Researcher: Which surface of rodent S100-A11 does this antibody Fv cover?
The target sequence is: MPTETERCIESLIAVFQKYSGKDGNNTQLSKTEFLSFMNTELAAFTKNQKDPGVLDRMMKKLDLNCDGQLDFQEFLNLIGGLAIACHDSFIQTSQKRI
The starting heavy and light chains are: VH: QVQLQESGAEVMKPGASVKISCKATGYRLLFYRTEWMKQRPGGGLEYIGEIYDFFDIEYYNEKFKGKATFTADTSSNTAYMQLSSLTSEDSAVYYCARGGQGLAYWGQGTTLTVSS VL: DIELTQSPATLSVTPGDSVSLSCRASQSIGTNLHWYQQKSHEPPRLLIKYASTRESGIPSRFSGSGSGTDFTLSINSVETEDFGMYFCGQLNEGSGTFGGGTKLEIK

A model of the two together, with the target as the first chain:
Amino acid sequence: MPTETERCIESLIAVFQKYSGKDGNNTQLSKTEFLSFMNTELAAFTKNQKDPGVLDRMMKKLDLNCDGQLDFQEFLNLIGGLAIACHDSFIQTSQKRI
Amino acid sequence: QVQLQESGAEVMKPGASVKISCKATGYRLLFYRTEWMKQRPGGGLEYIGEIYDFFDIEYYNEKFKGKATFTADTSSNTAYMQLSSLTSEDSAVYYCARGGQGLAYWGQGTTLTVSS
Amino acid sequence: DIELTQSPATLSVTPGDSVSLSCRASQSIGTNLHWYQQKSHEPPRLLIKYASTRESGIPSRFSGSGSGTDFTLSINSVETEDFGMYFCGQLNEGSGTFGGGTKLEIK
């Protein structure tokens, strides 16, 4: 049986493939697919952004090979960046409630 | 290992501009806030502001708006602070630090001297 | 704007003494308060984060307490390497304040 961590990894792979496959190339996310992913799976985060251009700039910063698309490694960098931010917010909130 | 290396000491004339660099190693600067502080001789620390490159966010303490400008270069993993219209009041040591969960990692400091 | 007031400004002690340093915030900041040590010609060193959590590698003789507006850094049995400046600080998404510092010096 897969461990909890293994299930999380499988879910990330599944989510990436779900959104990357819409344009027929399931190894990369296009800009359209990236925006669809952000607005659907991370809607709460997306609604908090004040600048409409921030997602476009974020994608450009994640696009290591500058091909206008995100591969799975670049997708994981996005997830990692968000996890770092959420973890820091969780720690600060927990400390403030004391 | 996590390290922040700042650019070397600067001697500048009033009215000039200077750009201080902060090169991060051991982590991706993109995913962390970079905090900037000022310390005058014998004085306490002042918070200048921060850049959070991942979210394209910059915050400036009101005292330093118009004085300090932050940028970052993802490819060189380096943050920058530019100080404009220098006066003798800008003479100080400037620190960068990695933000989050306190400030555990600091640059070595950049001494700026502004004199006629 | 949050102000941090440290006291005393100078604390003269003999190695082996136990001391307490105070930091008071102008409004409640929960436990969002950090303590730093700074020696001459060096950057600050994080000692205590979030009021009471000791940073990795910091000796157990350092401890922090408090919440809200009143915070204390305690040093049990001061060692010669502990002399220097101590700052409290708080940082919250684009804002930050440091106290004026307490100088810990040899009597």

Modeller: It covers a mostly helical face. The heavy chain lies over a hydrophobic patch that includes the target's Phe45, Met58, Leu62, Leu78, Gly81, Leu82 and Ala85, with positively charged Arg57 and Lys61 at its rim. The light chain meets the C-terminal stretch around Ile91, Gln95 and Ile98. Numbering runs sequentially along each chain. All structures and changes in binding here are computed, and none has been checked by measurement.

Researcher: Each candidate is compared with the parent, the best design so far. What does light E93P do?

Modeller: Predicted binding is reduced. Light Glu93, in CDR-L3, has no lasting contact with the target, yet with proline there the complex cannot be modelled reliably. No lost contact explains this, though proline may restrict the loop's shape.

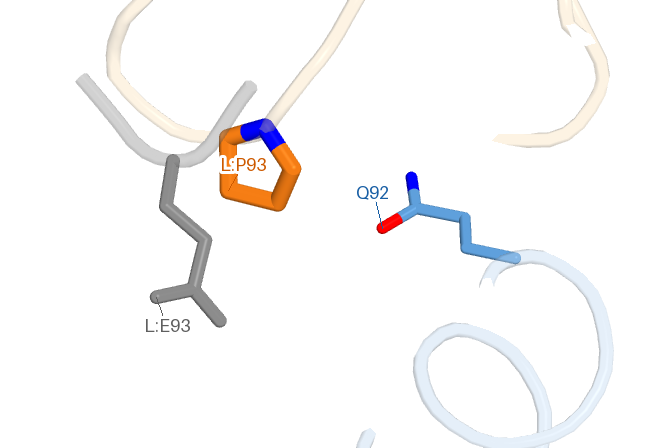
Light E93P is shown with target Gln92, the old side chain in gray, the new one in orange and the target in blue. Dashes in these pictures mark polar contacts in a single prediction; some don't hold up in repeat predictions, and the text doesn't count them.

Researcher: And light T31R, in CDR-L1?

Modeller: It improves predicted binding and becomes the parent. The threonine hydrogen-bonds to the side chain and backbone of target Gln95. Arginine makes a backbone-to-backbone bond with Gln95 instead and keeps the contact with Ile98. Light Asn32 and Leu91 also gain hydrogen bonds to target Gln92, so the benefit may come from reseating the neighbouring loops.

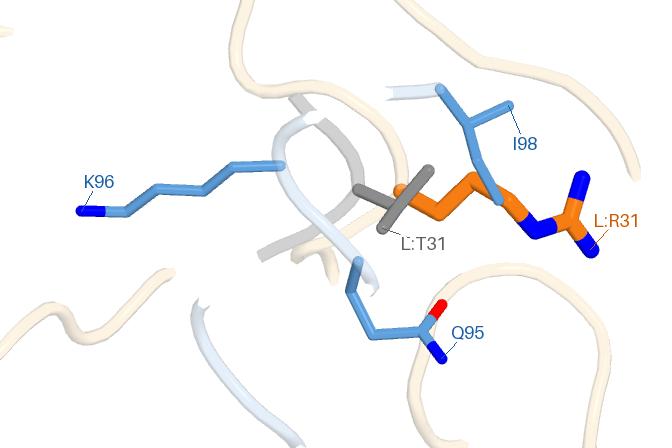
Light T31R is shown with target Gln95, Lys96 and Ile98.

Researcher: What about light N32W, next door?

Modeller: Predicted binding is sharply reduced. Light Asn32 bonds to the backbone of target Gln92 and rests against Gln95, while the tryptophan candidate has no dependable placement. The large ring probably cannot fit where the small amide does.

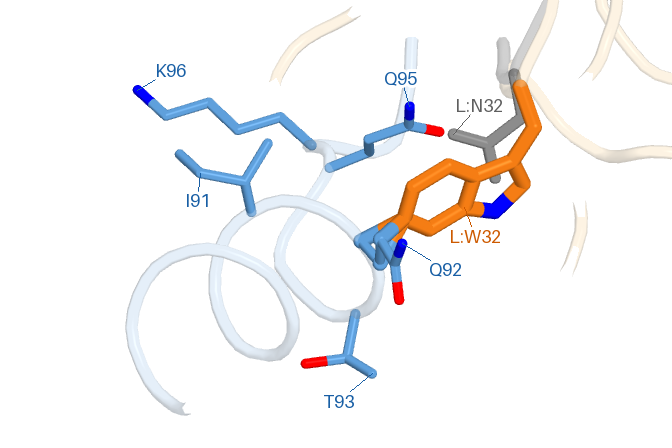
Light N32W is shown with target Ile91, Gln92, Thr93, Gln95 and Lys96.

Researcher: How does heavy Q101P fare, in CDR-H3?

Modeller: Predicted binding is reduced. The glutamine only grazes target His87 and Asp88, and proline makes no consistent contact. The larger losses lie elsewhere: heavy Phe54 leaves target Leu62, and light Asn32 lets go of Gln92 and Gln95. That suggests a shift in how the whole Fv sits.

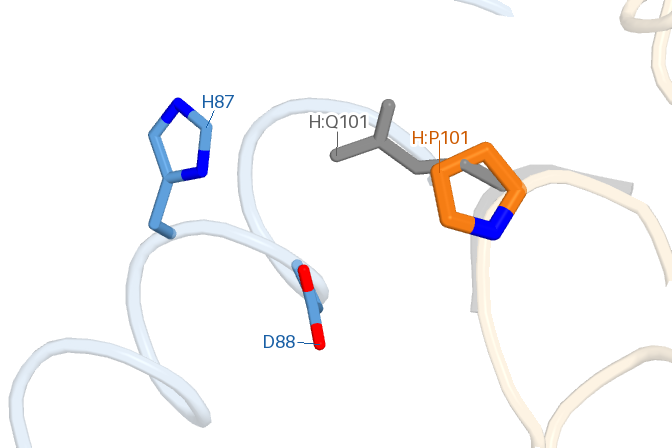
Heavy Q101P is shown with target His87 and Asp88.

Researcher: Suppose heavy L30E, heavy Q101K and light N92E come together.

Modeller: There is a large reduction in predicted binding, and the binding mode becomes uncertain. In the parent, heavy Leu30 lies against target Lys61, heavy Gln101 is near Asp88, and light Asn92 hydrogen-bonds to Lys96. Each new charge looks complementary to that neighbour, but proximity does not guarantee a salt bridge. No single swap can be blamed.

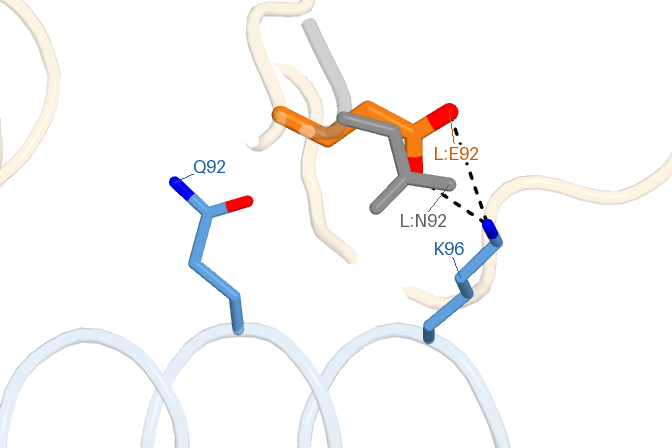
Light N92E is shown with target Gln92 and Lys96.

Researcher: What happens with heavy F54L, in CDR-H2?

Modeller: Predicted binding is reduced. The phenylalanine spans target Met58, Leu62, Leu78, Gly81 and Leu82, whereas leucine reaches only Gly81. Heavy Tyr52 picks up target Ala85, but light Asn32 and Leu91 lose their bonds to Gln92. In this setting the smaller side chain seems to underfill the patch.

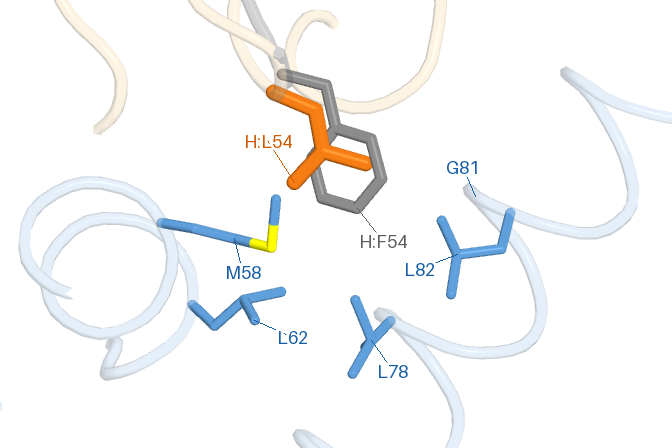
Heavy F54L is shown with target Met58, Leu62, Leu78, Gly81 and Leu82.

Researcher: And heavy F31V, in CDR-H1?

Modeller: That greatly reduces predicted binding. Heavy Phe31 covers target Leu62, Asn77 and Gly81, and with valine no convincing complex emerges. A short, branched side chain may lack the reach this position needs.

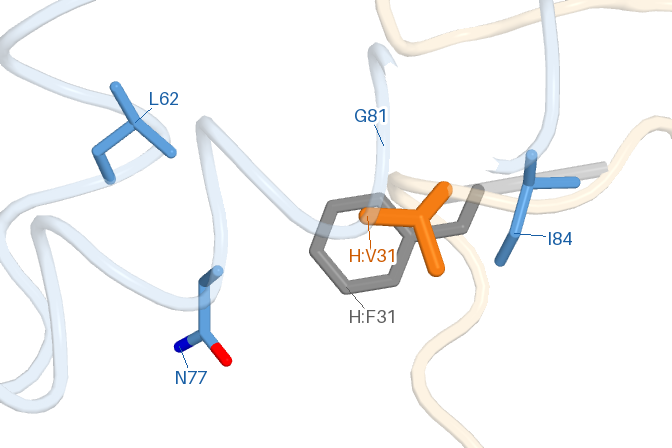
Heavy F31V is shown with target Leu62, Asn77, Gly81 and Ile84.

Researcher: What do light Y50T, L91F and E93Q do as a set?

Modeller: Predicted binding is much reduced, with no trustworthy structure to inspect. Light Tyr50 in the parent lies across target Ile91 and Gln95, light Leu91 has a backbone hydrogen bond to Gln92, and light Glu93 has no regular partner. Losing the tyrosine ring or crowding CDR-L3 could each matter, but the effects cannot be separated.

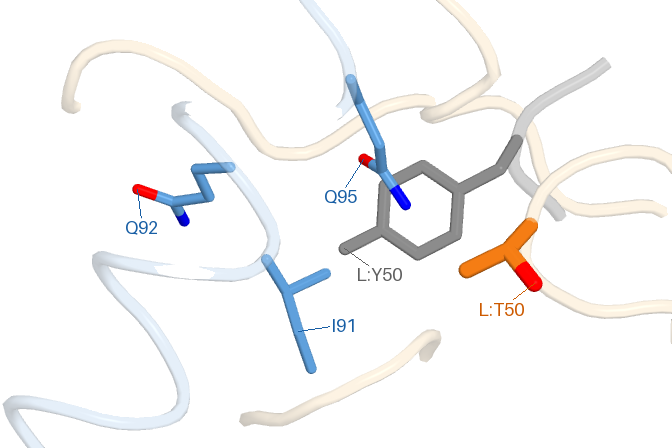
Light Y50T is shown with target Ile91, Gln92 and Gln95.

Researcher: How about heavy L30S and F54S with light L91Y?

Modeller: Here too predicted binding is strongly reduced, and the Fv has no settled position. The serines remove nonpolar side chains that meet target Lys61 and the hydrophobic patch, while tyrosine adds bulk near Gln92. Leaving the patch uncovered is a plausible cause, though this candidate does not isolate it.

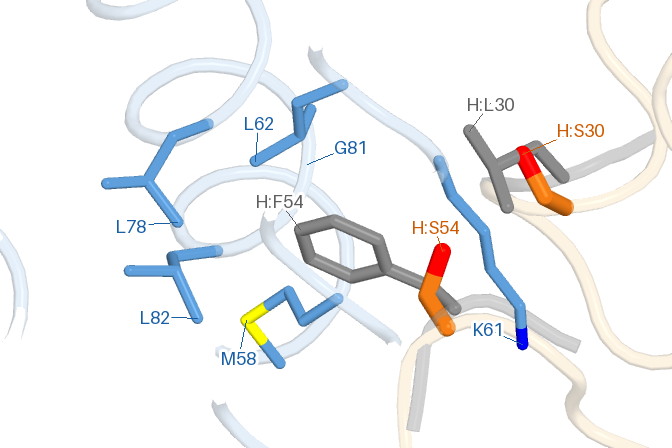
Heavy F54S and L30S are laid onto the parent's pose, with target Met58, Lys61, Leu62, Leu78, Gly81 and Leu82.

Researcher: What comes of combining heavy F31Q, F54L and Q101P?

Modeller: Predicted binding is improved, and all three swaps pass into the new parent. Heavy Gln31 gives up target Leu62 but stays on Gly81 and hydrogen-bonds to the backbone of Asn77. Heavy Leu54 now reaches Leu62 and Leu78 as well as Gly81, and Pro101 just brushes Asp88. Heavy framework Thr74 meets target Lys61 as heavy Leu30 leaves it. Light Asn92 gains a bond to Gln92, while light Asn32 loses touch with Gln95.

F54L and Q101P each reduce predicted binding alone, so context matters. Glutamine may let the leucine settle differently, but no candidate tests F31Q by itself.

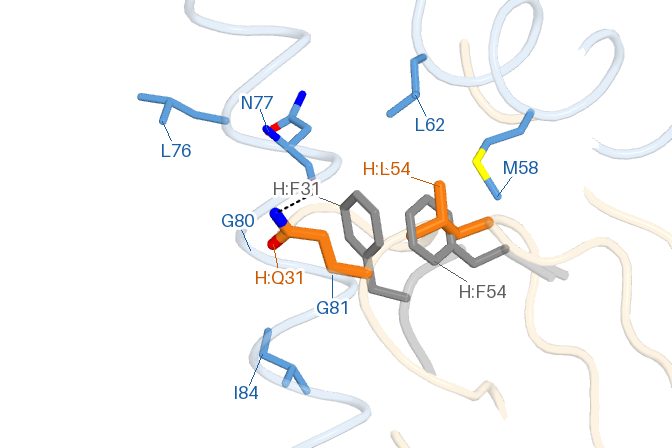
Heavy F54L and F31Q are shown with target Met58, Leu62, Leu76, Asn77, Gly80, Gly81 and Ile84.

Researcher: What does light N32H do to that parent?

Modeller: It reduces predicted binding. Histidine touches target Gln92 but lacks the asparagine's bond to its backbone. Light Leu91 and Asn92 also lose their bonds to Gln92, and light Arg31 loses its backbone pairing with Gln95. As with tryptophan, a ring seems to fit this spot poorly.

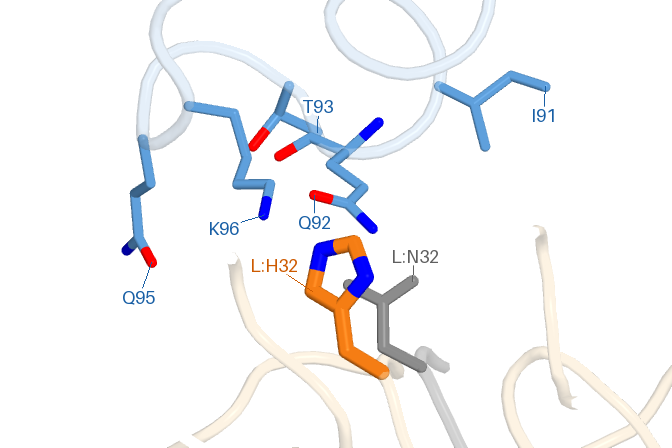
Light N32H is shown with target Ile91, Gln92, Thr93, Gln95 and Lys96.

Researcher: And heavy Y32R?

Modeller: Predicted binding is reduced, although arginine rests on target Ile84 as tyrosine does and heavy Leu30 returns to Lys61. The contacts do not explain the drop. An aromatic ring may simply suit isoleucine better than a flexible, charged chain.

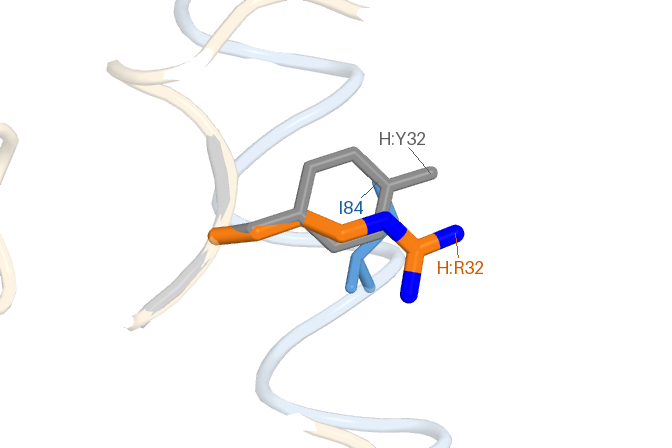
Heavy Y32R is shown with target Ile84.

Researcher: What is the effect of heavy D53H?

Modeller: Predicted binding is severely reduced. Heavy Asp53 holds target Lys61 through a salt bridge, a backbone hydrogen bond and close packing, and the histidine candidate cannot be placed with any certainty. Losing the negative charge beside that lysine is the likely reason.

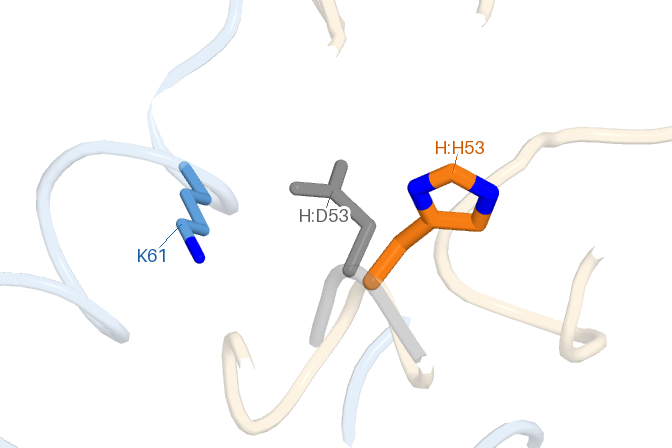
Heavy D53H is laid onto the parent's pose, with target Lys61.

Researcher: What if light R31T restores the original residue?

Modeller: Predicted binding is reduced. Threonine still hydrogen-bonds to target Gln95, but the arginine's backbone-to-backbone pairing and its packing against Gln95 and Ile98 disappear. So does the bond from light Asn32 to Gln92. Arginine is thus favored over threonine in both backgrounds.

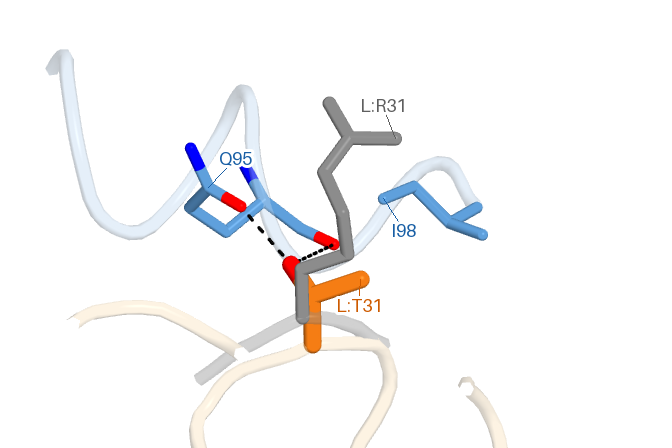
Light R31T is shown with target Gln95 and Ile98.

Researcher: How does heavy R28L fare, in CDR-H1?

Modeller: Predicted binding is improved, making this the parent. The arginine only skims target Leu64 and Asn77, whereas leucine settles against Asn77. A compact nonpolar side chain probably fits this edge better than a long one whose charge has no partner.

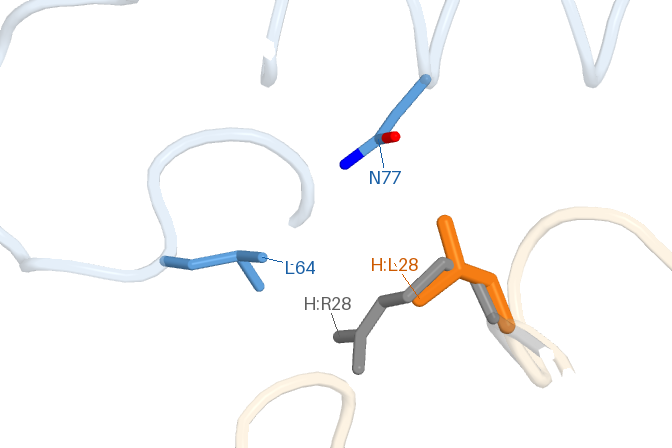
Heavy R28L is shown with target Leu64 and Asn77.

Researcher: And heavy L28R and Y52V together with light R31E?

Modeller: Predicted binding is reduced by a wide margin, leaving no credible arrangement. The swaps replace the leucine on target Asn77, shrink the tyrosine on Ala85 and reverse the charge beside Gln95. The first undoes a predicted gain, but each one's share of the loss is unknown.

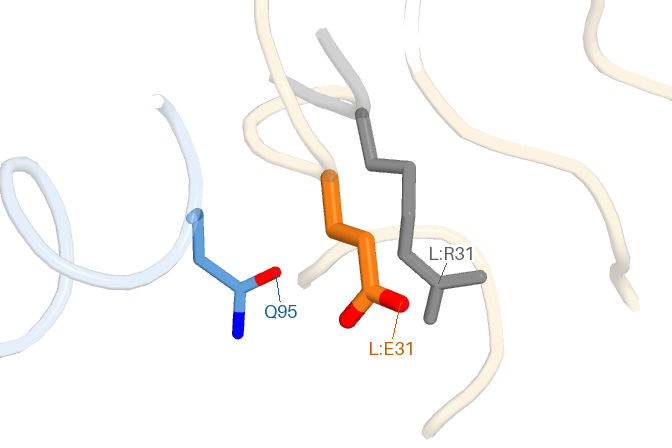
Light R31E is shown with target Gln95.

Researcher: Which design is best overall?

Modeller: The one carrying heavy R28L, F31Q, F54L and Q101P with light T31R. Its predicted binding is greatly improved over the start, and its modelled interface is moderately confident.
Its sequences are: VH: QVQLQESGAEVMKPGASVKISCKATGYLLLQYRTEWMKQRPGGGLEYIGEIYDLFDIEYYNEKFKGKATFTADTSSNTAYMQLSSLTSEDSAVYYCARGGPGLAYWGQGTTLTVSS VL: DIELTQSPATLSVTPGDSVSLSCRASQSIGRNLHWYQQKSHEPPRLLIKYASTRESGIPSRFSGSGSGTDFTLSINSVETEDFGMYFCGQLNEGSGTFGGGTKLEIK

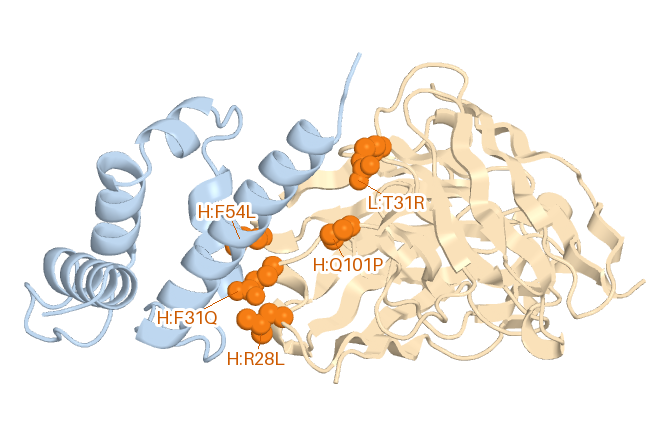
The final complex is shown with the target in pale blue, the binder in pale orange and the changed side chains as orange spheres.

Researcher: What does this target want from a binder?

Modeller: The predictions favor nonpolar cover for the central patch: heavy Leu54 on target Leu62 and Gly81, heavy Phe55 on Phe45, Leu82 and Ala85, and heavy Tyr32 and Tyr52 on Ile84 and Ala85. At the rim they favor acids, with heavy Asp53 on Lys61 and Asp56 on Arg57 and Lys61, although Asp56 and Phe55 are never varied. Target Asn77 suits heavy Leu28 and Gln31, with the caveat that Gln31, Leu54 and Pro101 are supported only as a group.

On the light chain, they favor Arg31 and Tyr50 at target Gln95, and hydrogen bonds to Gln92 from Asn32, Asn92 and the backbone of Leu91. They argue against rings at light 32, proline at light 93, valine at heavy 31, arginine at heavy 28 or 32, and giving up the acid at heavy 53.